The binder covers a surface of a GrpB family protein from Amycolatopsis taiwanensis that includes a proline and tryptophan patch, a helix presenting tyrosine and glutamine, and a polar region with several lysines. The binder is a 64-residue minibinder with three helices and a short tail.

Target sequence: MPFPDELASGLRVSAYDPGWPREFGIIAARLGKALGLLARGIDHIGSTSVPDLPAKDCVDVQVRVGELDDAPLVAAFDAIGFRLRPEPWNHTETSDGRSWSKRVFAPPAGERAANVHVRLAGSATARRNLLFRDFLRADARARTAWGQFKQRLARTATDLYDYGQIKQPATEVLMIAAEDWAQRTGWTDPSR

Starting binder: SDEERQMWLDAYDAHAIFFGSSHPKMKRVRELYEKVRSGDYTEEEFEEFMDLMLEAGNLFNDND

Co-folded model of the target and the binder:
């Protein structure tokens, strides 16, 4: 559930903002301090992690953990004002027909729009998010086509549901190419 | 349970604009929402409501 302070966002895919990596760095430093040894890694993910890729103005962060134990995770995030998203779809996700647990935290009210996704280190979904990023960082043709697709879709989709339900199968097509790229180049899975 | 039912109704209410889409699946979600809210639903209808809500909710996170 978006919190009341987050309801201003519309359906916009904007040109890449070179400030996004710096904004990620600020968030990651705060998370690293608060989580300590709970975090095995903190990744910039999603479209804002790919230079020159148009994206929604929302920084996606992945925290890789050894276990999804709510009590210490929630305590650490709460200490820096990050808020657990309560919706059921924020507690599970599907990859390759299998369900995976996750947690999603929102930034403090009024701060930079972000989603912090907490996933098991080495899980298929943690890997998938890093593969998406690394493929689009590496392949300028795929990156350009994907950016153009998202911008055109955002201008023509009737609403956020329509945007998402069209983009989802297109993402699966993109990930077929990403998996092929990973095999051809010997991409080392960094999600552990 | 009444707690689970209320959690799903709260999730719908917080995203009402998203569920206002003209897409046939979102029309079905709105129909099921009214049944679940009113208490006039079958176990199969509640399960369908949860499944459609999960599918739609996964689209709220533009995590690419």
């Amino acid at each position: 559930m978006p919190f009341p302070d987050e309801l201003a966002s519309g359906l916009r895919v904007s040109a890449y903002d070179p400030g996004w990596p710096r904004e990620f760095g600020i968030i990651a430093a705060r998370l690293g301090k608060a989580l300590g040894l709970l975090a095995r890694g903190i990744d910039h993910i999603g479209s804002t992690s790919v230079p020159d890729l148009p994206a929604k103005d929302c920084v996606d962060v992945q925290v890789r953990v050894g276990e999804l134990d709510d009590a210490p995770l929630v305590a650490a995030f709460d200490a820096i004002g990050f808020r657990l998203r309560p919706e059921p779809w924020n507690h599970t996700e599907t990859s390759d027909g299998r369900s995976w647990s996750k947690r999603v935290f929102a930034p403090p009210a009024g701060e930079r729009a972000a989603n912090v996704h907490v996933r098991l280190a080495g899980s298929a979904t943690a890997r998938r998010n890093l593969l998406f990023r690394d493929f689009l960082r590496a392949d300028a043709r795929a990156r350009t086509a994907w950016g153009q697709f998202k911008q055109r879709l955002a201008r023509t989709a009737t609403d956020l549901y329509d945007y998402g339900q069209i983009k989802q199968p297109a993402t699966e097509v993109l990930m077929i190419a990403a998996e092929d790229w990973a095999q051809r180049t010997g991409w080392t899975d960094p999600s552990r | 349970s009444d707690e689970e039912r209320q959690m799903w109704l709260d999730a719908y209410d917080a995203h009402a604009i998203f569920f206002g889409s003209s897409h046939p699946k979102m029309k079905r979600v709105r129909e099921l929402y009214e049944k679940v809210r009113s208490g006039d639903y079958t176990e199969e209808e509640f399960e369908e409501f949860m499944d459609l809500m999960l599918e739609a909710g996964n689209l709220f996170n533009d995590n690419d």

All structures and effects on binding come from a structure prediction model's assessment of the interface, not from measurement. Substitutions are always in the binder, and each candidate is compared with the best design so far.

## Candidate 1

Asp64Gln is computed to be favorable and is kept. The terminal aspartate forms salt bridges with target Lys150 and Lys167. Glutamine gives these up, but lies against target Phe132 and hydrogen bonds through its backbone to Ser47, Trp146 and Lys150. Binder Asn63 also gains a backbone hydrogen bond with Ser47, so better seating of the tail probably outweighs the lost charge.

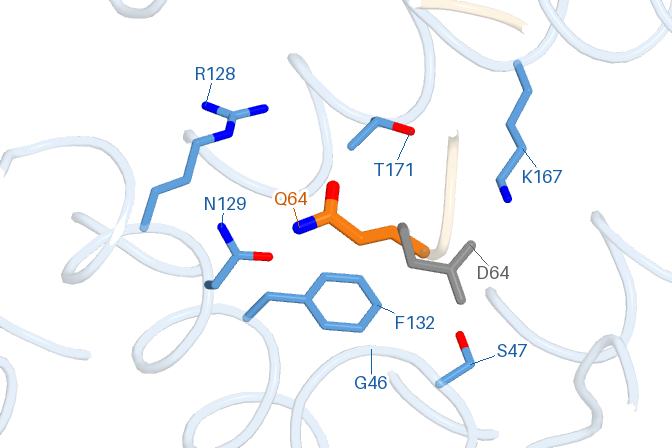
Asp64Gln near target Ser47, Phe132 and Lys167, with the old side chain gray, the new one orange and target residues blue. Here and below, any dashes link polar atoms that lie close in one sampled model; a bond that most other predictions lack is treated as absent in the text.

## Candidate 2

Ala14Leu + Leu59Val scores below the best design so far. Ala14 touches target Met1, whereas leucine only grazes Pro86. The shorter Val59 retains target Tyr161, Gly164 and Gln165 but no longer reaches Gln168. Either loss could be responsible.

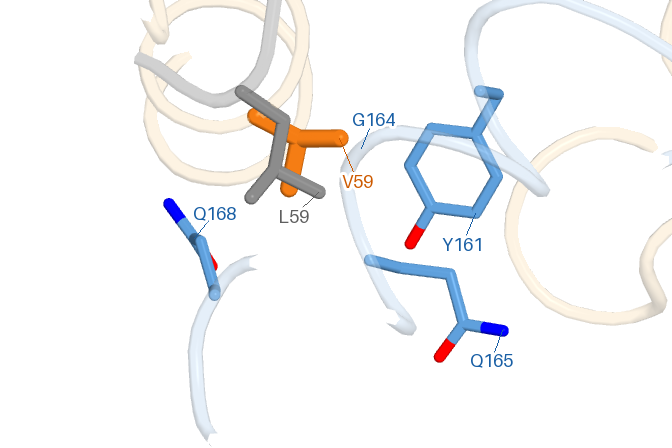
Leu59Val beside target Tyr161, Gly164, Gln165 and Gln168.

## Candidate 3

Trp8Phe is expected to enhance affinity and is carried forward. Both rings rest on target Pro88. Binder Ala11 gains contact with target Glu87, while binder Met53 leaves Trp89. The smaller ring may let the first helix settle closer.

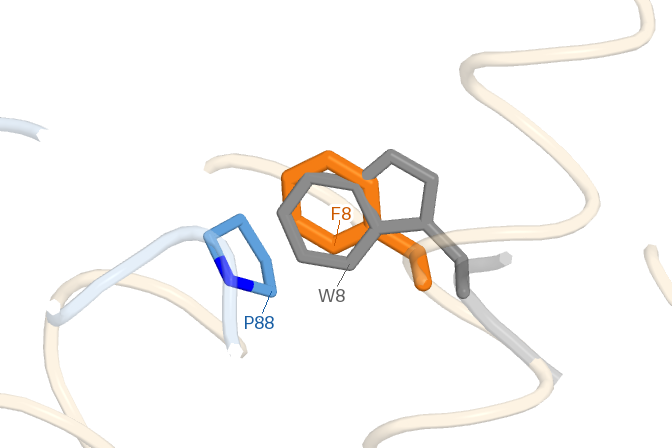
Trp8Phe beside target Pro88.

## Candidate 4

With Leu54Ser, predicted binding is reduced. Leucine in the third helix covers target Pro88 and Trp89, while serine hardly reaches Trp89. Binder His15 and Phe19 lose that tryptophan too, suggesting that a small polar residue cannot support this hydrophobic cluster.

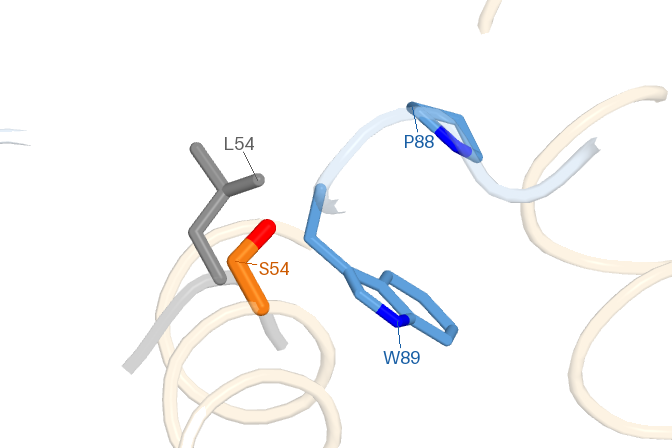
Leu54Ser beside target Pro88 and Trp89.

## Candidate 5

Gly57Glu + Asp62Ser is computed to be strongly unfavorable. Gly57 lies at the edge of target Trp89, and Asp62 forms a salt bridge with target Lys167. The new complex cannot be modelled reliably, so crowding at position 57 and the missing charge at 62 are only possible explanations.

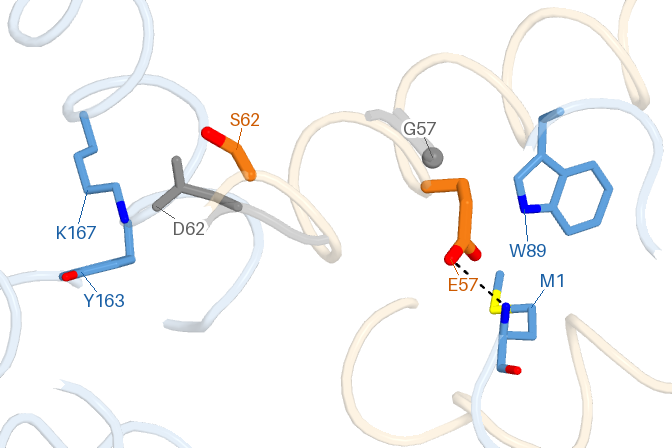
Gly57Glu + Asp62Ser with target Met1, Trp89, Tyr163 and Lys167.

## Candidate 6

Phe8Leu + Leu59Glu scores far below the best design so far. Leu8 loses the ring's contact with target Pro88, and binder His15 loses its hold on Glu87 and Trp89. Glu59 hydrogen bonds to target Gln165 and stays against Gly164, but lacks leucine's contacts with Tyr161 and Gln168. This pairing cannot separate the two effects.

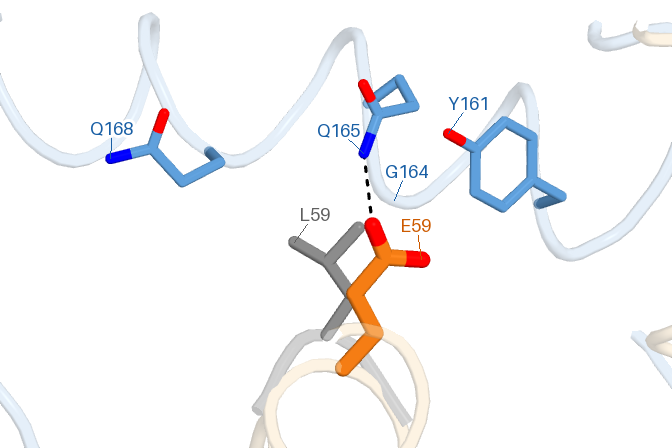
Leu59Glu with target Tyr161, Gly164, Gln165 and Gln168.

## Candidate 7

Phe8Met + Phe19Tyr is expected to hurt considerably. Methionine still reaches target Pro88, but Tyr19 only brushes Met1 and Trp89, where phenylalanine sits against Trp89. Binder His15 also loses that contact. The added hydroxyl may fit poorly, or the flexible methionine may brace the helix less well than a ring.

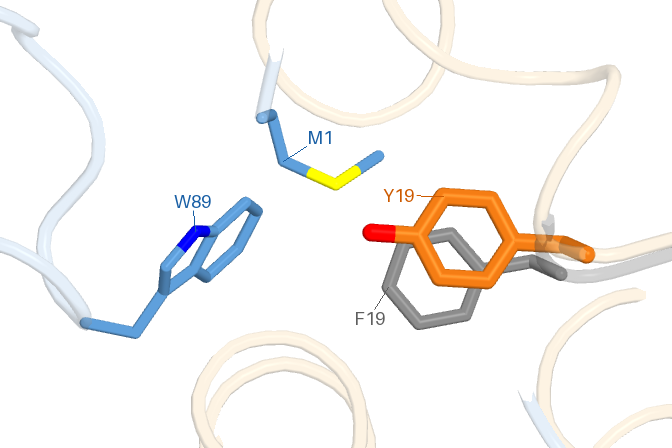
Phe19Tyr near target Met1 and Trp89.

## Candidate 8

Predicted binding is sharply reduced by Asn58Thr + Asp62Trp. Both residues at 58 make only marginal contact. Trp62 lies against target Lys167 and Thr171 but cannot form the salt bridge, and binder Asn63 loses its hydrogen bonds to target Ser47 and Asp60. The bulky ring may displace the tail.

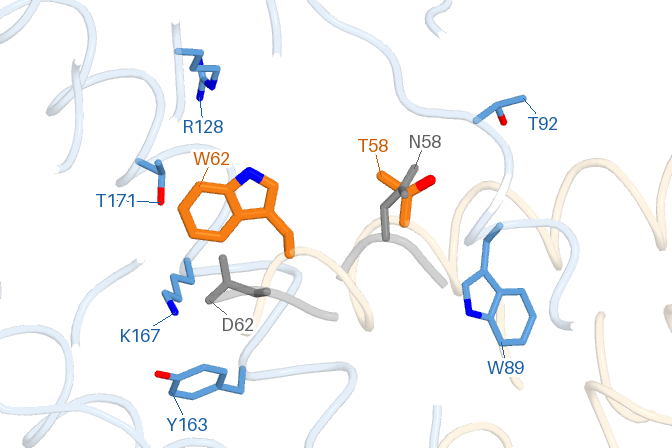
Asn58Thr + Asp62Trp with target Trp89, Thr92, Lys167 and Thr171.

## Candidate 9

Asn58Gln leaves predicted binding essentially unchanged and is not adopted. Asparagine skims target Trp89 and Thr92, while the longer glutamine hydrogen bonds to the backbone of Thr94. The new bond may do little more than replace one with water.

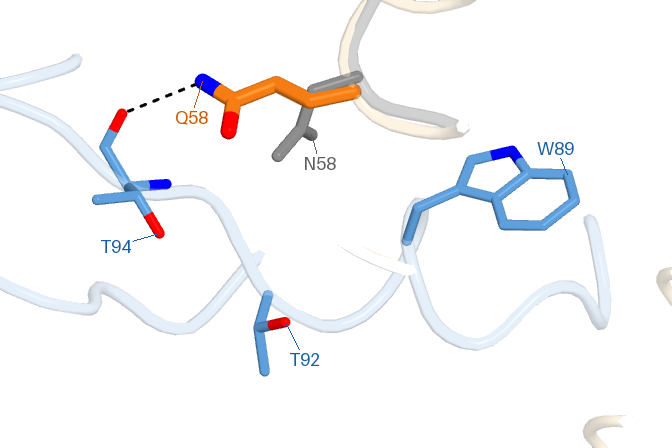
Asn58Gln near target Trp89, Thr92 and Thr94.

## Candidate 10

Gly57Tyr is expected to reduce affinity greatly. Unlike glycine, tyrosine makes substantial contact with target Met1 and Trp89. However, binder Phe8 leaves Pro88, Ala11 leaves Glu87 and His15 leaves Trp89. The ring seems to push the first helix out of position.

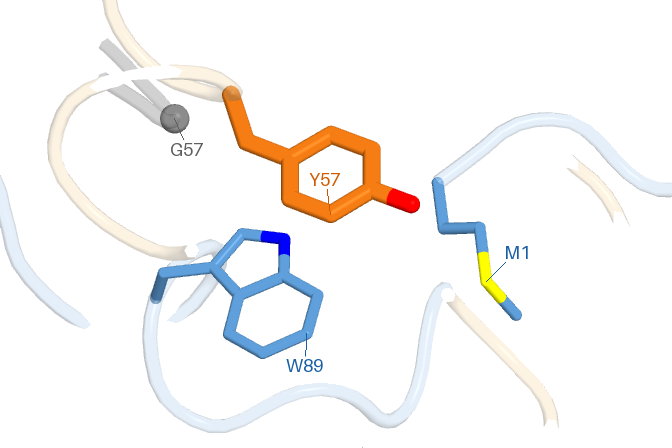
Gly57Tyr beside target Met1 and Trp89.

## Candidate 11

Met26Ala + Leu59Glu scores above the best design so far, and both substitutions are kept. Ala26 still touches target Tyr161, and binder Phe19 and Lys25 now join it, perhaps using room freed by methionine. Glu59 gives up Tyr161 but keeps Gly164 and Gln168, and both it and Lys25 hydrogen bond to target Gln165.

Leu59Glu also appears in candidate 6, so that loss probably reflects Phe8Leu or the combination. Neither substitution here is tested alone.

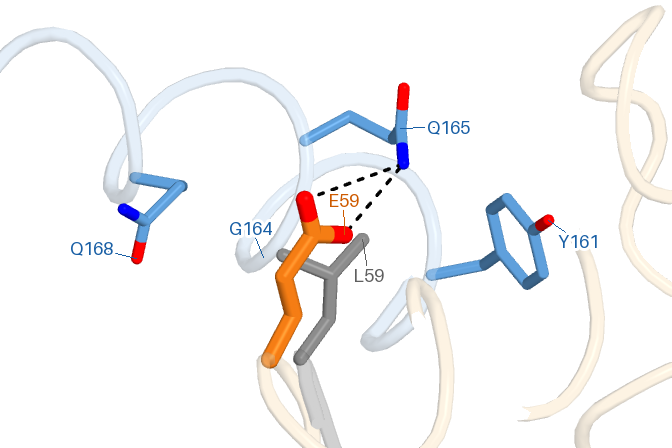
Leu59Glu alongside target Tyr161, Gly164, Gln165 and Gln168.

## Candidate 12

Glu55His + Glu59His is computed to be highly unfavorable. Both glutamates hydrogen bond to target Gln165, and neither histidine does. His55 is nearly out of contact, while His59 retains Gly164 and Gln168. Flexible carboxylates appear better suited to meeting this glutamine's amide.

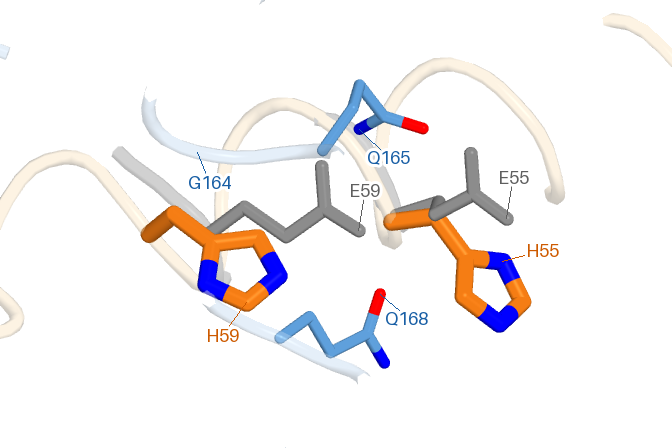
Glu55His + Glu59His beside target Gly164, Gln165 and Gln168.

## Candidate 13

For Phe19Ile + Asp62Glu, predicted binding falls steeply. Phe19 contacts target Tyr161, but isoleucine finds no stable partner. Glu62 keeps its charge yet loses the salt bridge to target Lys167 and ends up near Glu93, where repulsion is plausible. Length may matter here as much as charge.

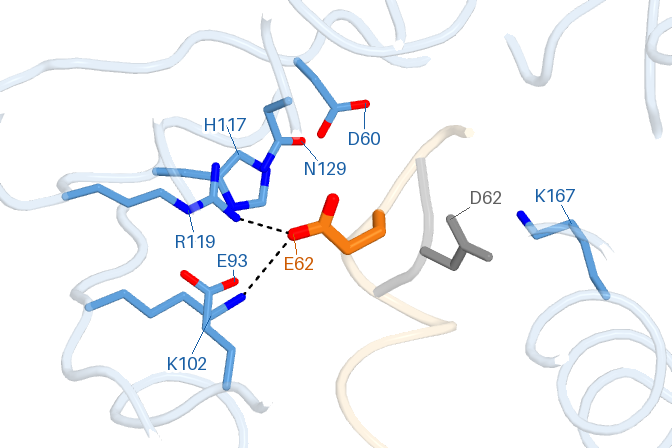
Asp62Glu with target Asp60, Glu93 and Lys167.

## Candidate 14

Asn63Asp scores about level with the best design so far and is not taken forward. Aspartate keeps the contacts with target Gly46 and Asp60 and the backbone bond to Ser47, but trades a hydrogen bond to Asp60 for a close approach of like charges. The contacts do not explain why this costs so little.

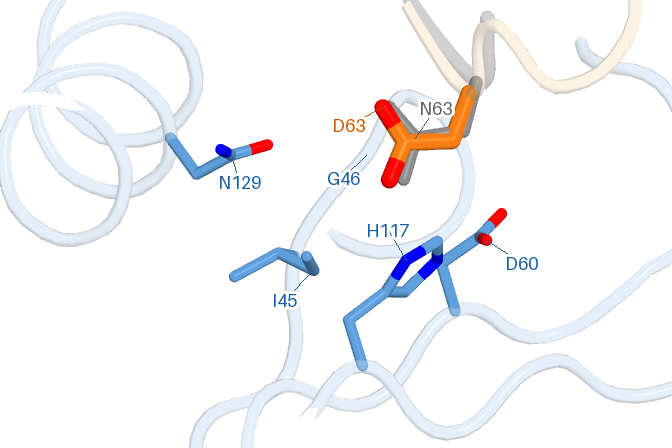
Asn63Asp near target Gly46 and Asp60.

## Candidate 15

Asn58Gln + Phe60Leu is expected to help, and both are retained. Gln58 again reaches the backbone of target Thr94, while Leu60 touches target Leu160 just as phenylalanine does. Since Asn58Gln alone is neutral on an earlier design, the leucine or the pairing probably matters, though the contacts show no clear reason.

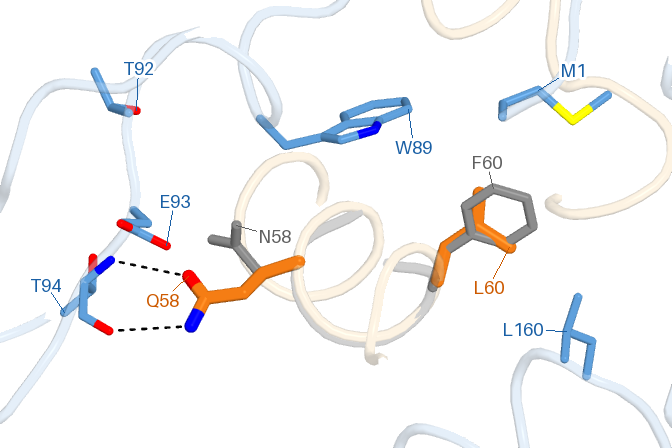
Asn58Gln + Phe60Leu with target Trp89, Thr94 and Leu160.

## Candidate 16

Phe19Tyr + His23Val is expected to reduce affinity markedly. Tyr19 loses phenylalanine's contact with target Tyr161. Valine gives up histidine's packing against Tyr161 and Gln165, only skirting Thr158, Asp159 and Asp162. Binder Ser21 also leaves Tyr161, so the enclosure around that ring appears to open.

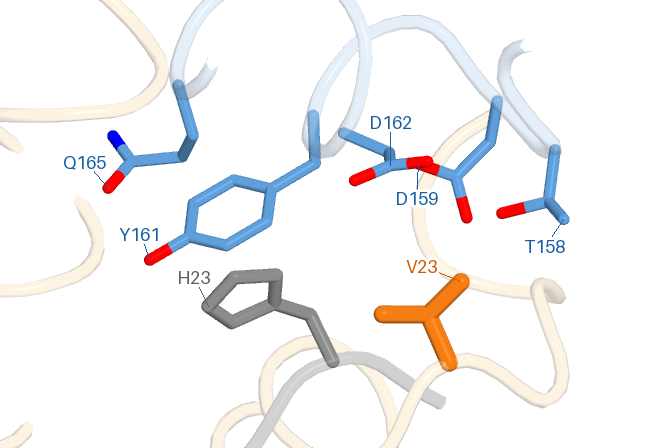
His23Val near target Asp159, Tyr161 and Gln165.

## Candidate 17

Phe18Ile + Ala26Pro scores well below the best design so far, by a large margin. Phe18 covers target Leu160 and Tyr161, and Ala26 also touches Tyr161. No dependable binding arrangement emerges for the variant. Losing the ring could weaken packing, and proline could distort the second helix.

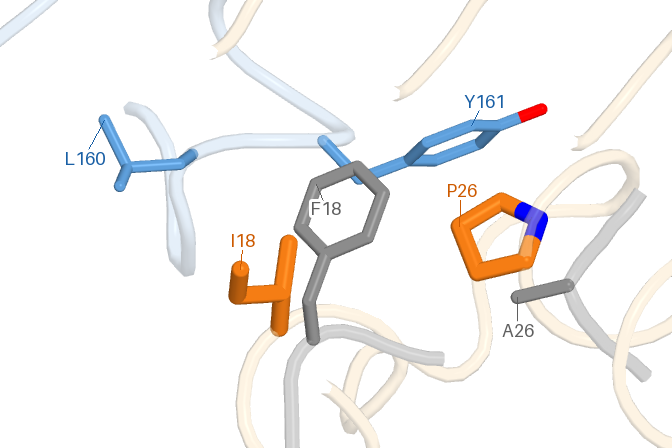
Phe18Ile + Ala26Pro beside target Leu160 and Tyr161.

## Candidate 18

With His15Tyr + Gln64Phe, predicted binding is greatly reduced. Tyr15 trades histidine's hydrogen bond to target Glu87 and contact with Trp89 for Met1 and Pro2, and binder Ala11 loses Glu87 and Pro88. Phe64 keeps the backbone bonds and adds contacts with target Arg128, Asn129, Thr171 and Met175. Disruption around position 15 is the likelier cause, though it is not isolated.

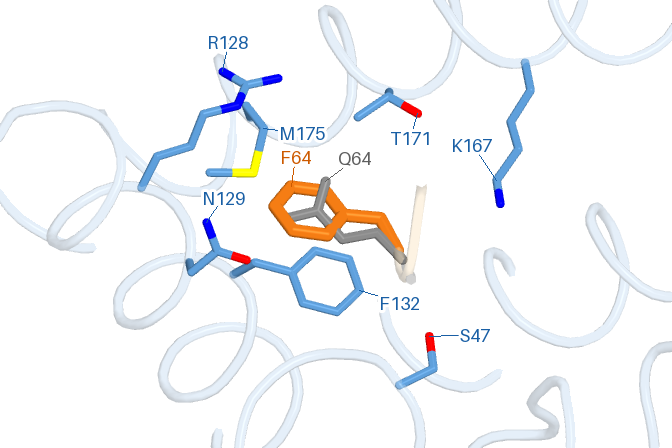
Gln64Phe among target Arg128, Asn129, Phe132, Thr171 and Met175.

## The resulting design

The best design overall is candidate 15, carrying Trp8Phe + Met26Ala + Asn58Gln + Leu59Glu + Phe60Leu + Asp64Gln. It scores far above the starting binder, and its interface is predicted with confidence.

Final binder: SDEERQMFLDAYDAHAIFFGSSHPKAKRVRELYEKVRSGDYTEEEFEEFMDLMLEAGQELNDNQ

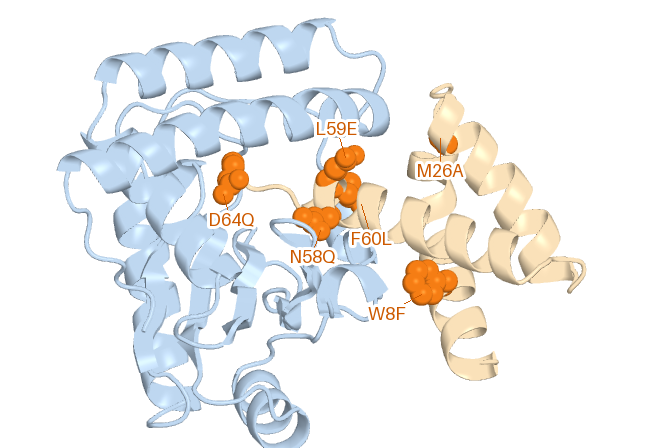
The final complex, with the target pale blue, the binder pale orange and side chains that differ from the start as orange spheres.

## What this target wants

Around target Glu87, Pro88 and Trp89, the predictions favor a compact fit: phenylalanine at binder position 8, a hydrophobic leucine at 54, glycine at 57 and histidine at 15 to bond with Glu87.

Target Leu160 and Tyr161 are best covered, in these models, by binder Phe18, Phe19, His23 and Leu60, with a small Ala26. Nearby target Gln165 takes hydrogen bonds from binder Lys25, Glu55 and Glu59. Several of these preferences rest on paired substitutions and are less certain.

In the tail, the predictions favor a short acid at 62 for target Lys167, asparagine or aspartate at 63, and glutamine at 64, with the backbone bonded to target Ser47, Trp146 and Lys150. They argue against serine at 54, bulk at 57, replacing Asp62, disturbing the rings around Tyr161, and adding contacts at the expense of the first helix's position on Glu87 through Trp89.